# Recognition of the flagellar rod protein FlgC by a minibinder

The target was the flagellar basal-body rod protein FlgC, from Phyllobacteriaceae: MDPLKASMGVSGSALALQSLRMRVISENIANAEVAPVKPGDEPYQRKYVSFASMVDRSENITSVRLDKIGSFGNEFRLVSNPGHIAADENGMVKMPKVDMFMEMADMRETIRSYEANLQSMKRARSMISMAIDMMKG

The starting design was a minibinder of 74 residues: MDPRELAARYELDPEIVRLLLESESTRIEPPSSSDVAMVWVLRHDGELYVAILLKNGRAKLILIDDDGFRFVVQ

Structure prediction before any mutation:
């Protein structure tokens, strides 16, 4: 396999995965303080993305692929808000269990990874273009 | 998409519009099933921002730095 083509393939897969992570983190951030509509309703469940290593036998390479987008389920924090429409008989509202500080840290790292892979892909593309131009000449 | 067209369609906060027009931006389009309509990563004057547009028309603008984060628009 051409090393430049292999580099572009890995970077492209990484871009897709990091783009998905940014979206999932954004959903967590957007919903972090959204209360349920009714008493007894479960709040927004924090989502996560898991990856699996895959051996591509036809290409003899190891790649990282989406395993799933999941949630841990049954996770919430109880907040005392007796006046809230979603408050239970004890005056408690089930709120999303999202740590905003951790979500933002994840976002920052995901953005850094995305940008690094984007630059790697742009460099590989430029090298291929230059190689093609030299073949024409 | 032109940021001015997005601003008109969603009545975006002027600060978000300004950053979209003045920043190095990367747009992330979510799947149609998401509560999120659009995400932008914005770099402006050495600072990192994330803008999140919700399908209900609300938008958030967040400044992210090494020590934490701050909502500029919520």

The site lay along two helical stretches of the target, S19 to N31 and M100 to E115, both mixing nonpolar and charged side chains. All structures and binding outcomes described here were computed, and none was measured. Each variant was built on the best design so far, called the reference, and compared with it. The first reference, the starting design, had no reliable placement on FlgC. Residues below belong to the binder unless assigned to the target.

1. In the predictions, I64→D appeared to compromise binding. The mutation put a carboxylate in place of a nonpolar side chain on strand 4. Neither design docked reliably, so no contact could explain the difference.

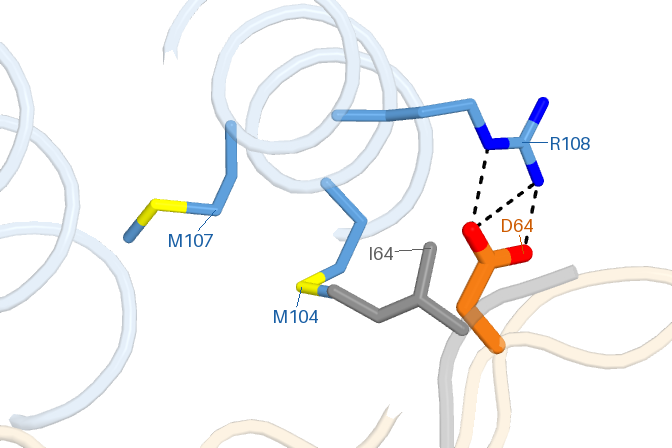
I64→D is shown with target M104, M107 and R108, with the old side chain gray, the new one orange and target residues blue. Here and below, any dashes link polar atoms that lie close in one sampled model; the text follows the consensus of the predictions, so the two can differ.

2. The variant with S34→E and D66→E was predicted to be better able to bind, and it became the reference. The binder now took a defined position, with E66 grazing target R108 and E34 finding no steady partner. These sparse contacts hardly explained the gain, and neither loop mutation could be credited alone.

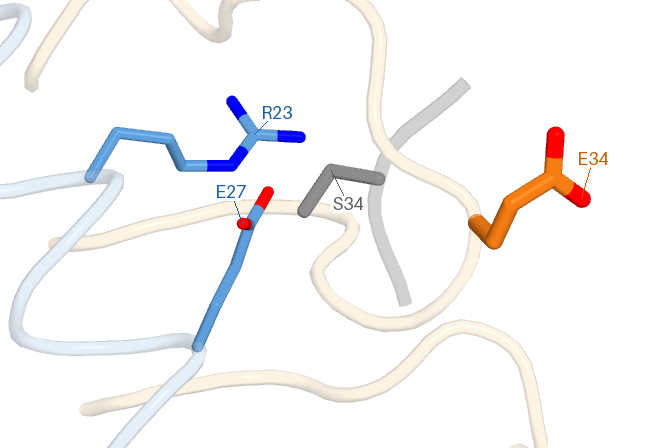
S34→E is shown beside target R23 and E27.

3. Together, V36→D and I62→D sharply lowered predicted affinity. Loop residue V36 had rested against target R23, S26 and E27, with a backbone hydrogen bond to that arginine, while I62 on strand 4 had met target I29 and M104. The variant lost its defined position, plausibly because carboxylates are costly to bury against nonpolar or acidic neighbors.

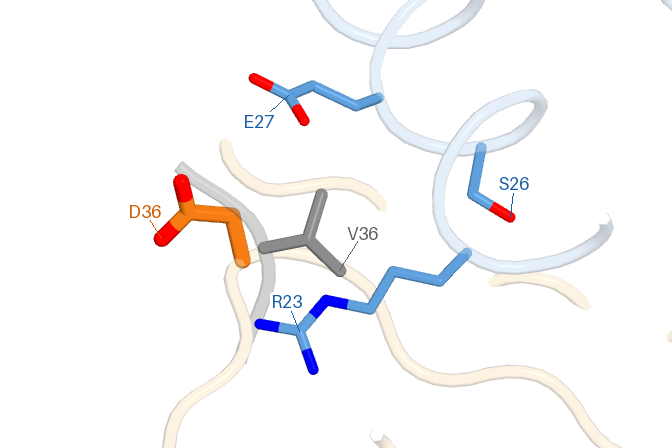
V36→D is shown among target R23, S26 and E27.

4. The computed verdict on V39→Y was greatly reduced binding. On strand 2, V39 had only brushed target S26, yet with tyrosine no dependable complex emerged. The aromatic ring may have needed more room than the position offered.

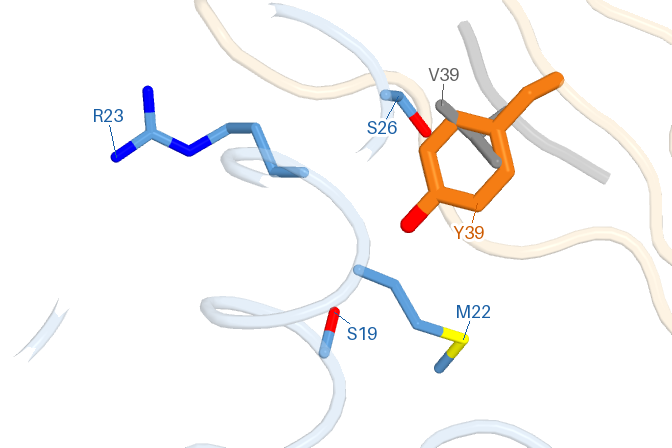
V39→Y is shown with target S19, M22, R23 and S26.

5. As modelled, F69→Y appeared to boost binding greatly, and it was carried forward. Both rings, on strand 5, lay against target M100, F101 and M104, but nearby F71 now also met target M104. The added hydroxyl showed no hydrogen bond to the target, so it may have acted by adjusting how the strand sat.

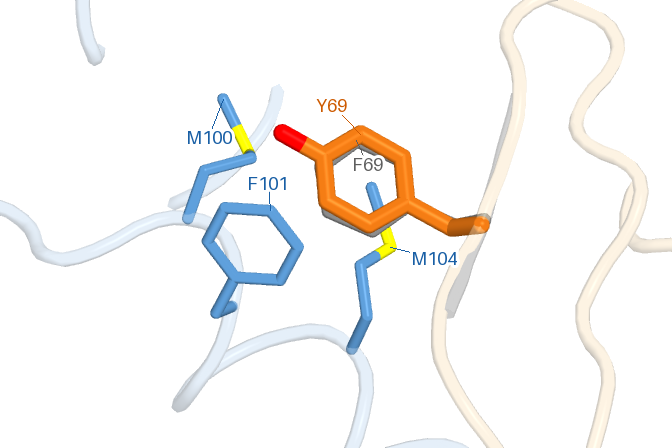
F69→Y is shown against target M100, F101 and M104.

6. The F71→R variant was expected to be far less able to bind. F71, on strand 5, had covered target I29 and M104, and with arginine the binder no longer docked reliably. This nonpolar patch probably offered nothing to repay stripping water from a charged group.

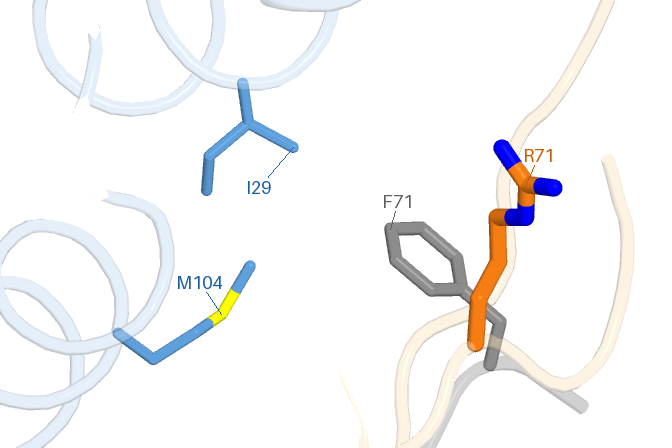
F71→R is shown beside target I29 and M104.

7. The effect of E66→L was to lower predicted affinity. The loop glutamate's glancing contact with target R108 gave way to a backbone hydrogen bond with the same residue. That bond perhaps failed to make up for removing a negative charge near the arginine.

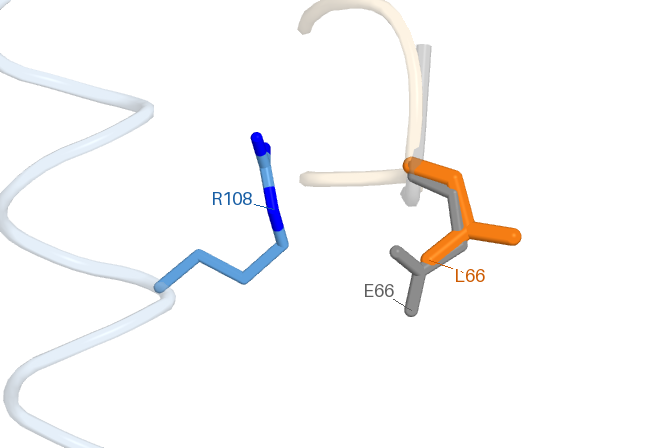
E66→L is shown next to target R108.

8. For I64→V, the modelled verdict was much weaker binding. Isoleucine had leaned on target M107 and R108, whereas valine met target M104 and R108, and F71 lost its contact with target M104. Removing a single carbon seemed enough to rearrange packing across neighboring strands.

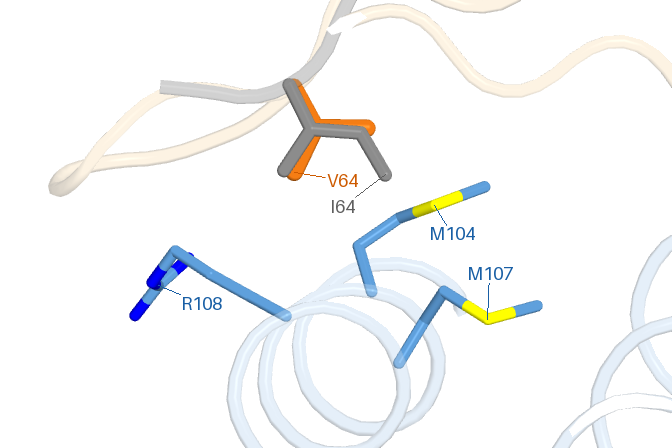
I64→V is shown with target M104, M107 and R108.

9. By computation, I62→A appeared to impair binding. Alanine still touched target M104, as isoleucine had, so no lost partner accounted for the result. A methyl group presumably buried less nonpolar surface than the larger, branched chain.

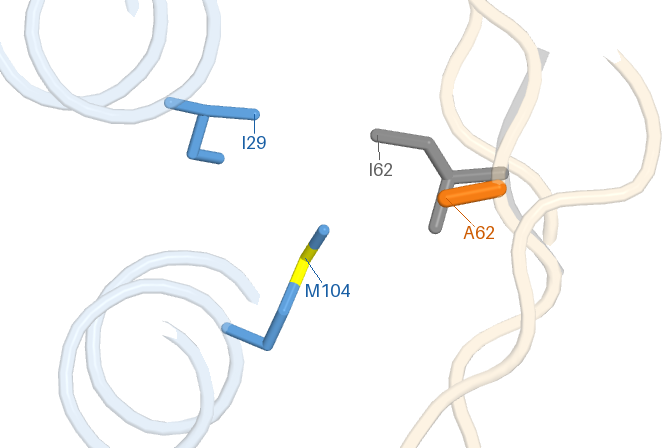
I62→A is shown near target I29 and M104.

10. The variant combining I28→V and Y69→F was predicted to be much less able to bind. I28, on strand 1, had contacted target S19, M22 and Y114, and Y69 had covered target M100, F101 and M104. No settled arrangement remained. Undoing the favorable mutation of variant 5 probably contributed, though the share due to valine was unclear.

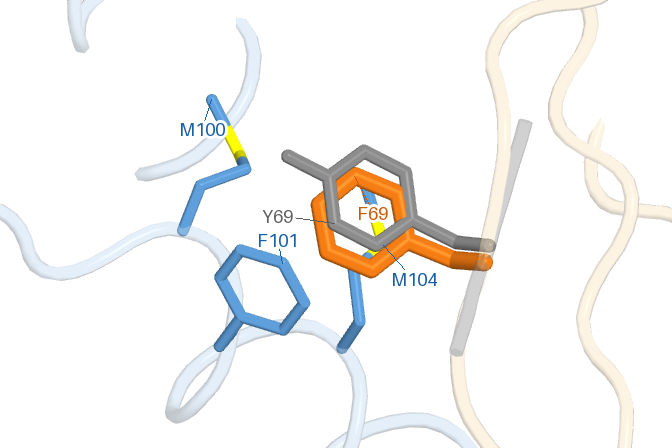
Y69→F is shown against target M100, F101 and M104.

11. Pairing I28→V with P31→I lowered computed affinity. The shorter V28 kept target S19 and M22 but no longer reached target Y114. In the loop, I31 retained proline's backbone hydrogen bond to target R23 while losing its packing against target L20. A new salt bridge from E34 to target K47 apparently did not compensate.

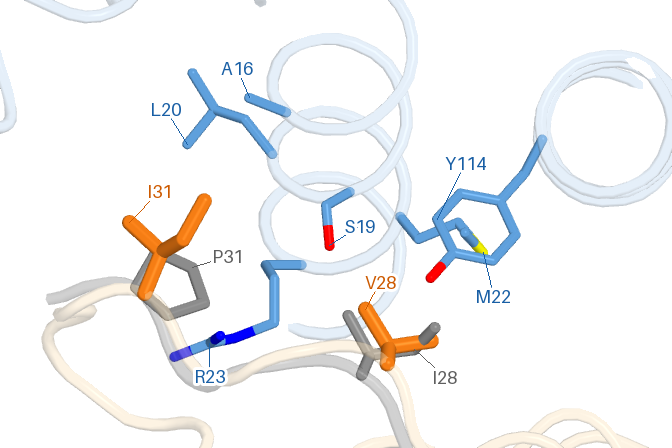
I28→V and P31→I are shown with target A16, S19, L20, M22, R23 and Y114.

12. The predicted verdict on I52→Q with I64→D was severely reduced binding. I52, on strand 3, had sat against target S26 and I29, and I64 against target M107 and R108. With both made polar, the binder had no reliable placement. Lost hydrophobic packing was a likely cause, but the two effects could not be separated.

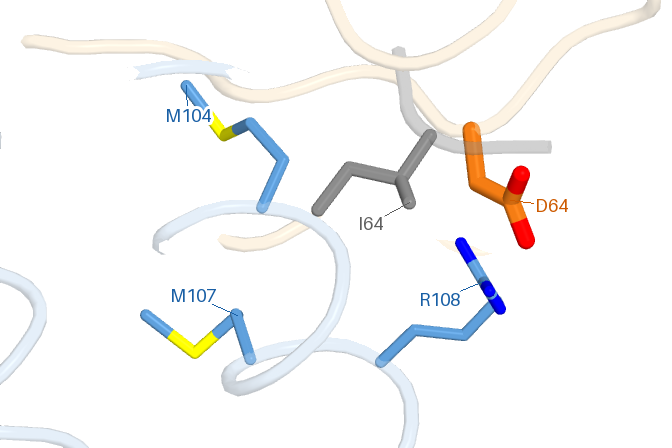
I64→D is shown with target M104, M107 and R108, the variant laid onto the earlier design's pose.

13. In the models, V36→L with V39→Y appeared to compromise binding badly. V36 had fitted against target R23, S26 and E27, with V39 just reaching target S26, and enlarging both left no convincing complex. Tyrosine alone had done the same in variant 4, so little could be concluded about leucine.

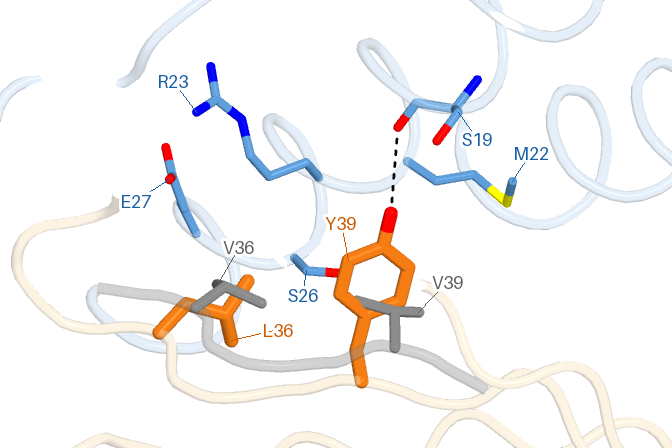
V36→L and V39→Y are shown with target S19, M22, R23, S26 and E27.

14. The variant carrying P31→S and V36→Y was expected to bind far less well. S31 lost proline's contact with target L20 and only skimmed target R23. Y36 met target R23, V24 and E27 but left target S26, and neither position kept its backbone hydrogen bond to the arginine. Hydrogen bonds from S33 to target E27 and from D35 to target N31 also vanished, as did packing between Y69 and target F101, suggesting a disturbance that spread beyond the loop.

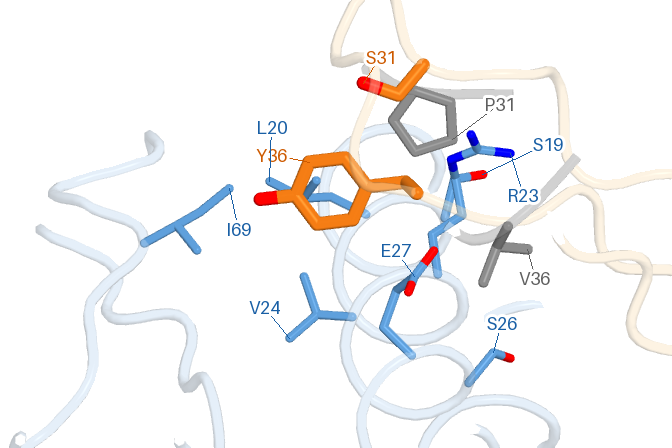
P31→S and V36→Y are shown with target S19, L20, R23, V24, S26, E27 and I69.

15. Combining I28→V with F71→L cut predicted affinity steeply. V28 again fell short of target Y114, while L71 made no lasting contact where phenylalanine had reached target I29 and M104. Both replacements were nonpolar, which suggested that size and shape mattered too, although neither was tested alone.

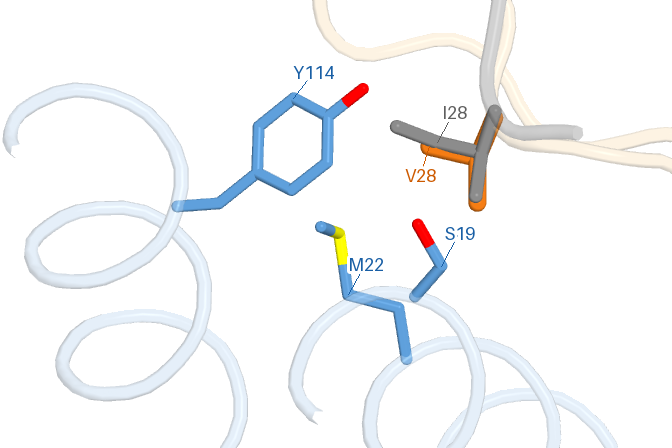
I28→V is shown beside target S19, M22 and Y114.

16. On L48→E, the computed verdict was greatly weakened binding. Leucine on strand 3 had rested on target I111, whereas glutamate sat close to the like charge of target E115. S32 gained a backbone hydrogen bond to target R23, but P31, I64 and F71 lost target L20, M107 and M104, respectively. Repulsion and lost packing may together have shifted the binder.

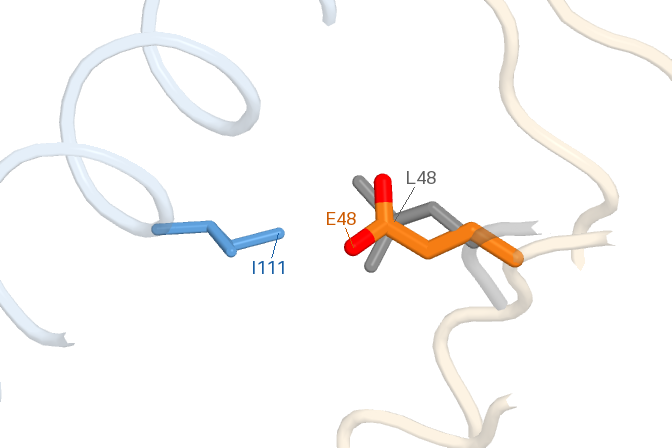
L48→E is shown next to target I111.

17. According to the predictions, S33→Q with D65→N appeared to weaken binding. Of these loop residues, N65 preserved the backbone hydrogen bond to target R108, while Q33 stayed against target R23 but lost serine's hydrogen bond to target E27. E34 and D35 now lay near that acidic residue, and I52 parted from target I29. These costs seemingly outweighed a new salt bridge between E34 and target K47.

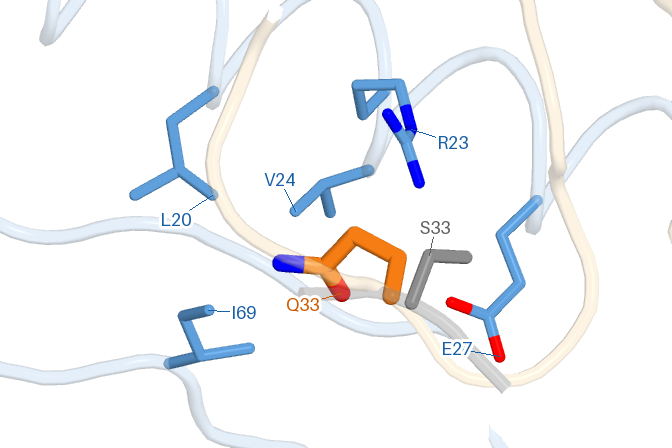
S33→Q is shown among target L20, R23, V24, E27 and I69.

18. The variant with D35→I and V39→I was predicted to be better able to bind, and it became the reference. Loop position 35 traded a hydrogen bond to target N31 for packing against target E27, and I39 lay against target M22 where valine had brushed target S26. S32 gained a backbone hydrogen bond to target R23, while D65 lost its own to target R108 and I52 left target I29. Added nonpolar contact, less negative charge near target E27, or both could have explained the gain.

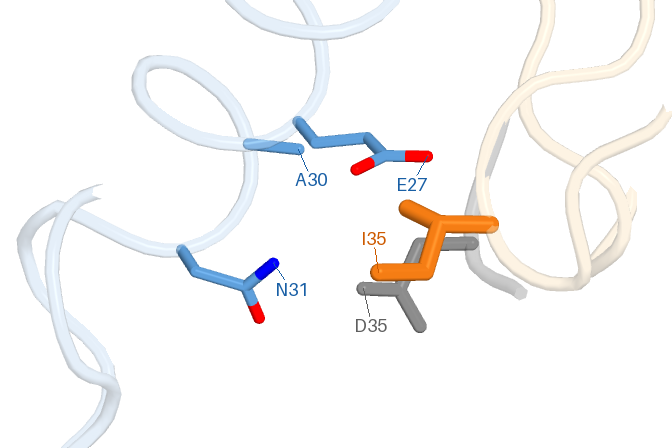
D35→I is shown with target E27, A30 and N31.

19. What L54→H did was lower modelled affinity. Leucine on strand 3 had sat against target A30, which histidine scarcely reached, and I62 lost target I29. Elsewhere, I39 gained target S26, I52 regained target I29, and D65 recovered its backbone hydrogen bond to target R108. Even so, the polar ring was probably a poorer partner for alanine's methyl group.

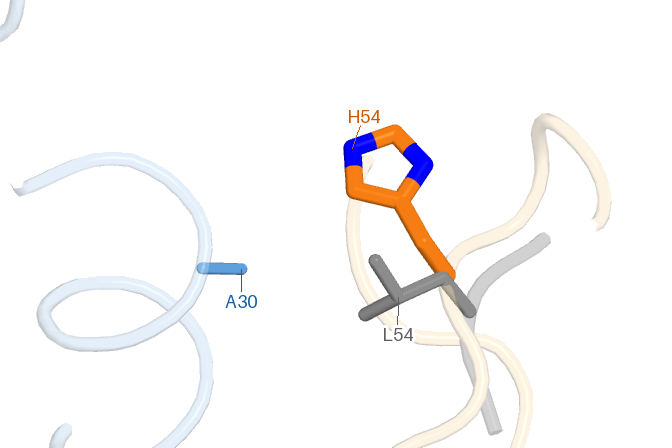
L54→H is shown beside target A30.

The best design overall was variant 18, which carried S34→E, D35→I, V39→I, D66→E and F69→Y. Its interface was modelled with confidence, and its predicted binding far exceeded that of the starting design.

Its sequence was: MDPRELAARYELDPEIVRLLLESESTRIEPPSSEIVAMIWVLRHDGELYVAILLKNGRAKLILIDEDGYRFVVQ

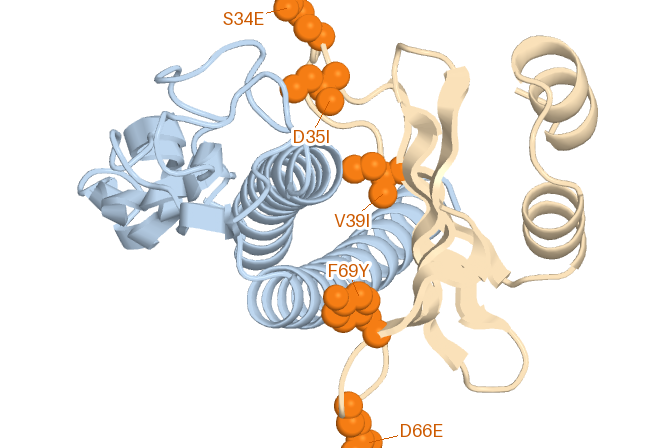
The final complex is shown with the target pale blue, the binder pale orange and side chains that differ from the start as orange spheres.

The predictions favored a closely fitted, largely nonpolar face across the two target helices. Aromatic rings served best at 69 and 71, with tyrosine over target M100, F101 and M104 and phenylalanine over target I29 and M104. Isoleucine was preferred to shorter chains at 62 and 64, and leucine to polar replacements at 48 and 54, opposite target I111 and A30. Evidence from paired mutations also supported isoleucine at 28, 35, 39 and 52, and a loop retaining P31, S33 and V36 along target L20, R23 and E27. Polar contacts complemented this face, including the S33 hydrogen bond to target E27 and a salt bridge to target E115 from R43, which was never varied. The predictions disfavored new charges at packing positions, shortened nonpolar side chains and tyrosine at 39, and an extra hydrogen bond or salt bridge was no assurance of a gain when packing was lost.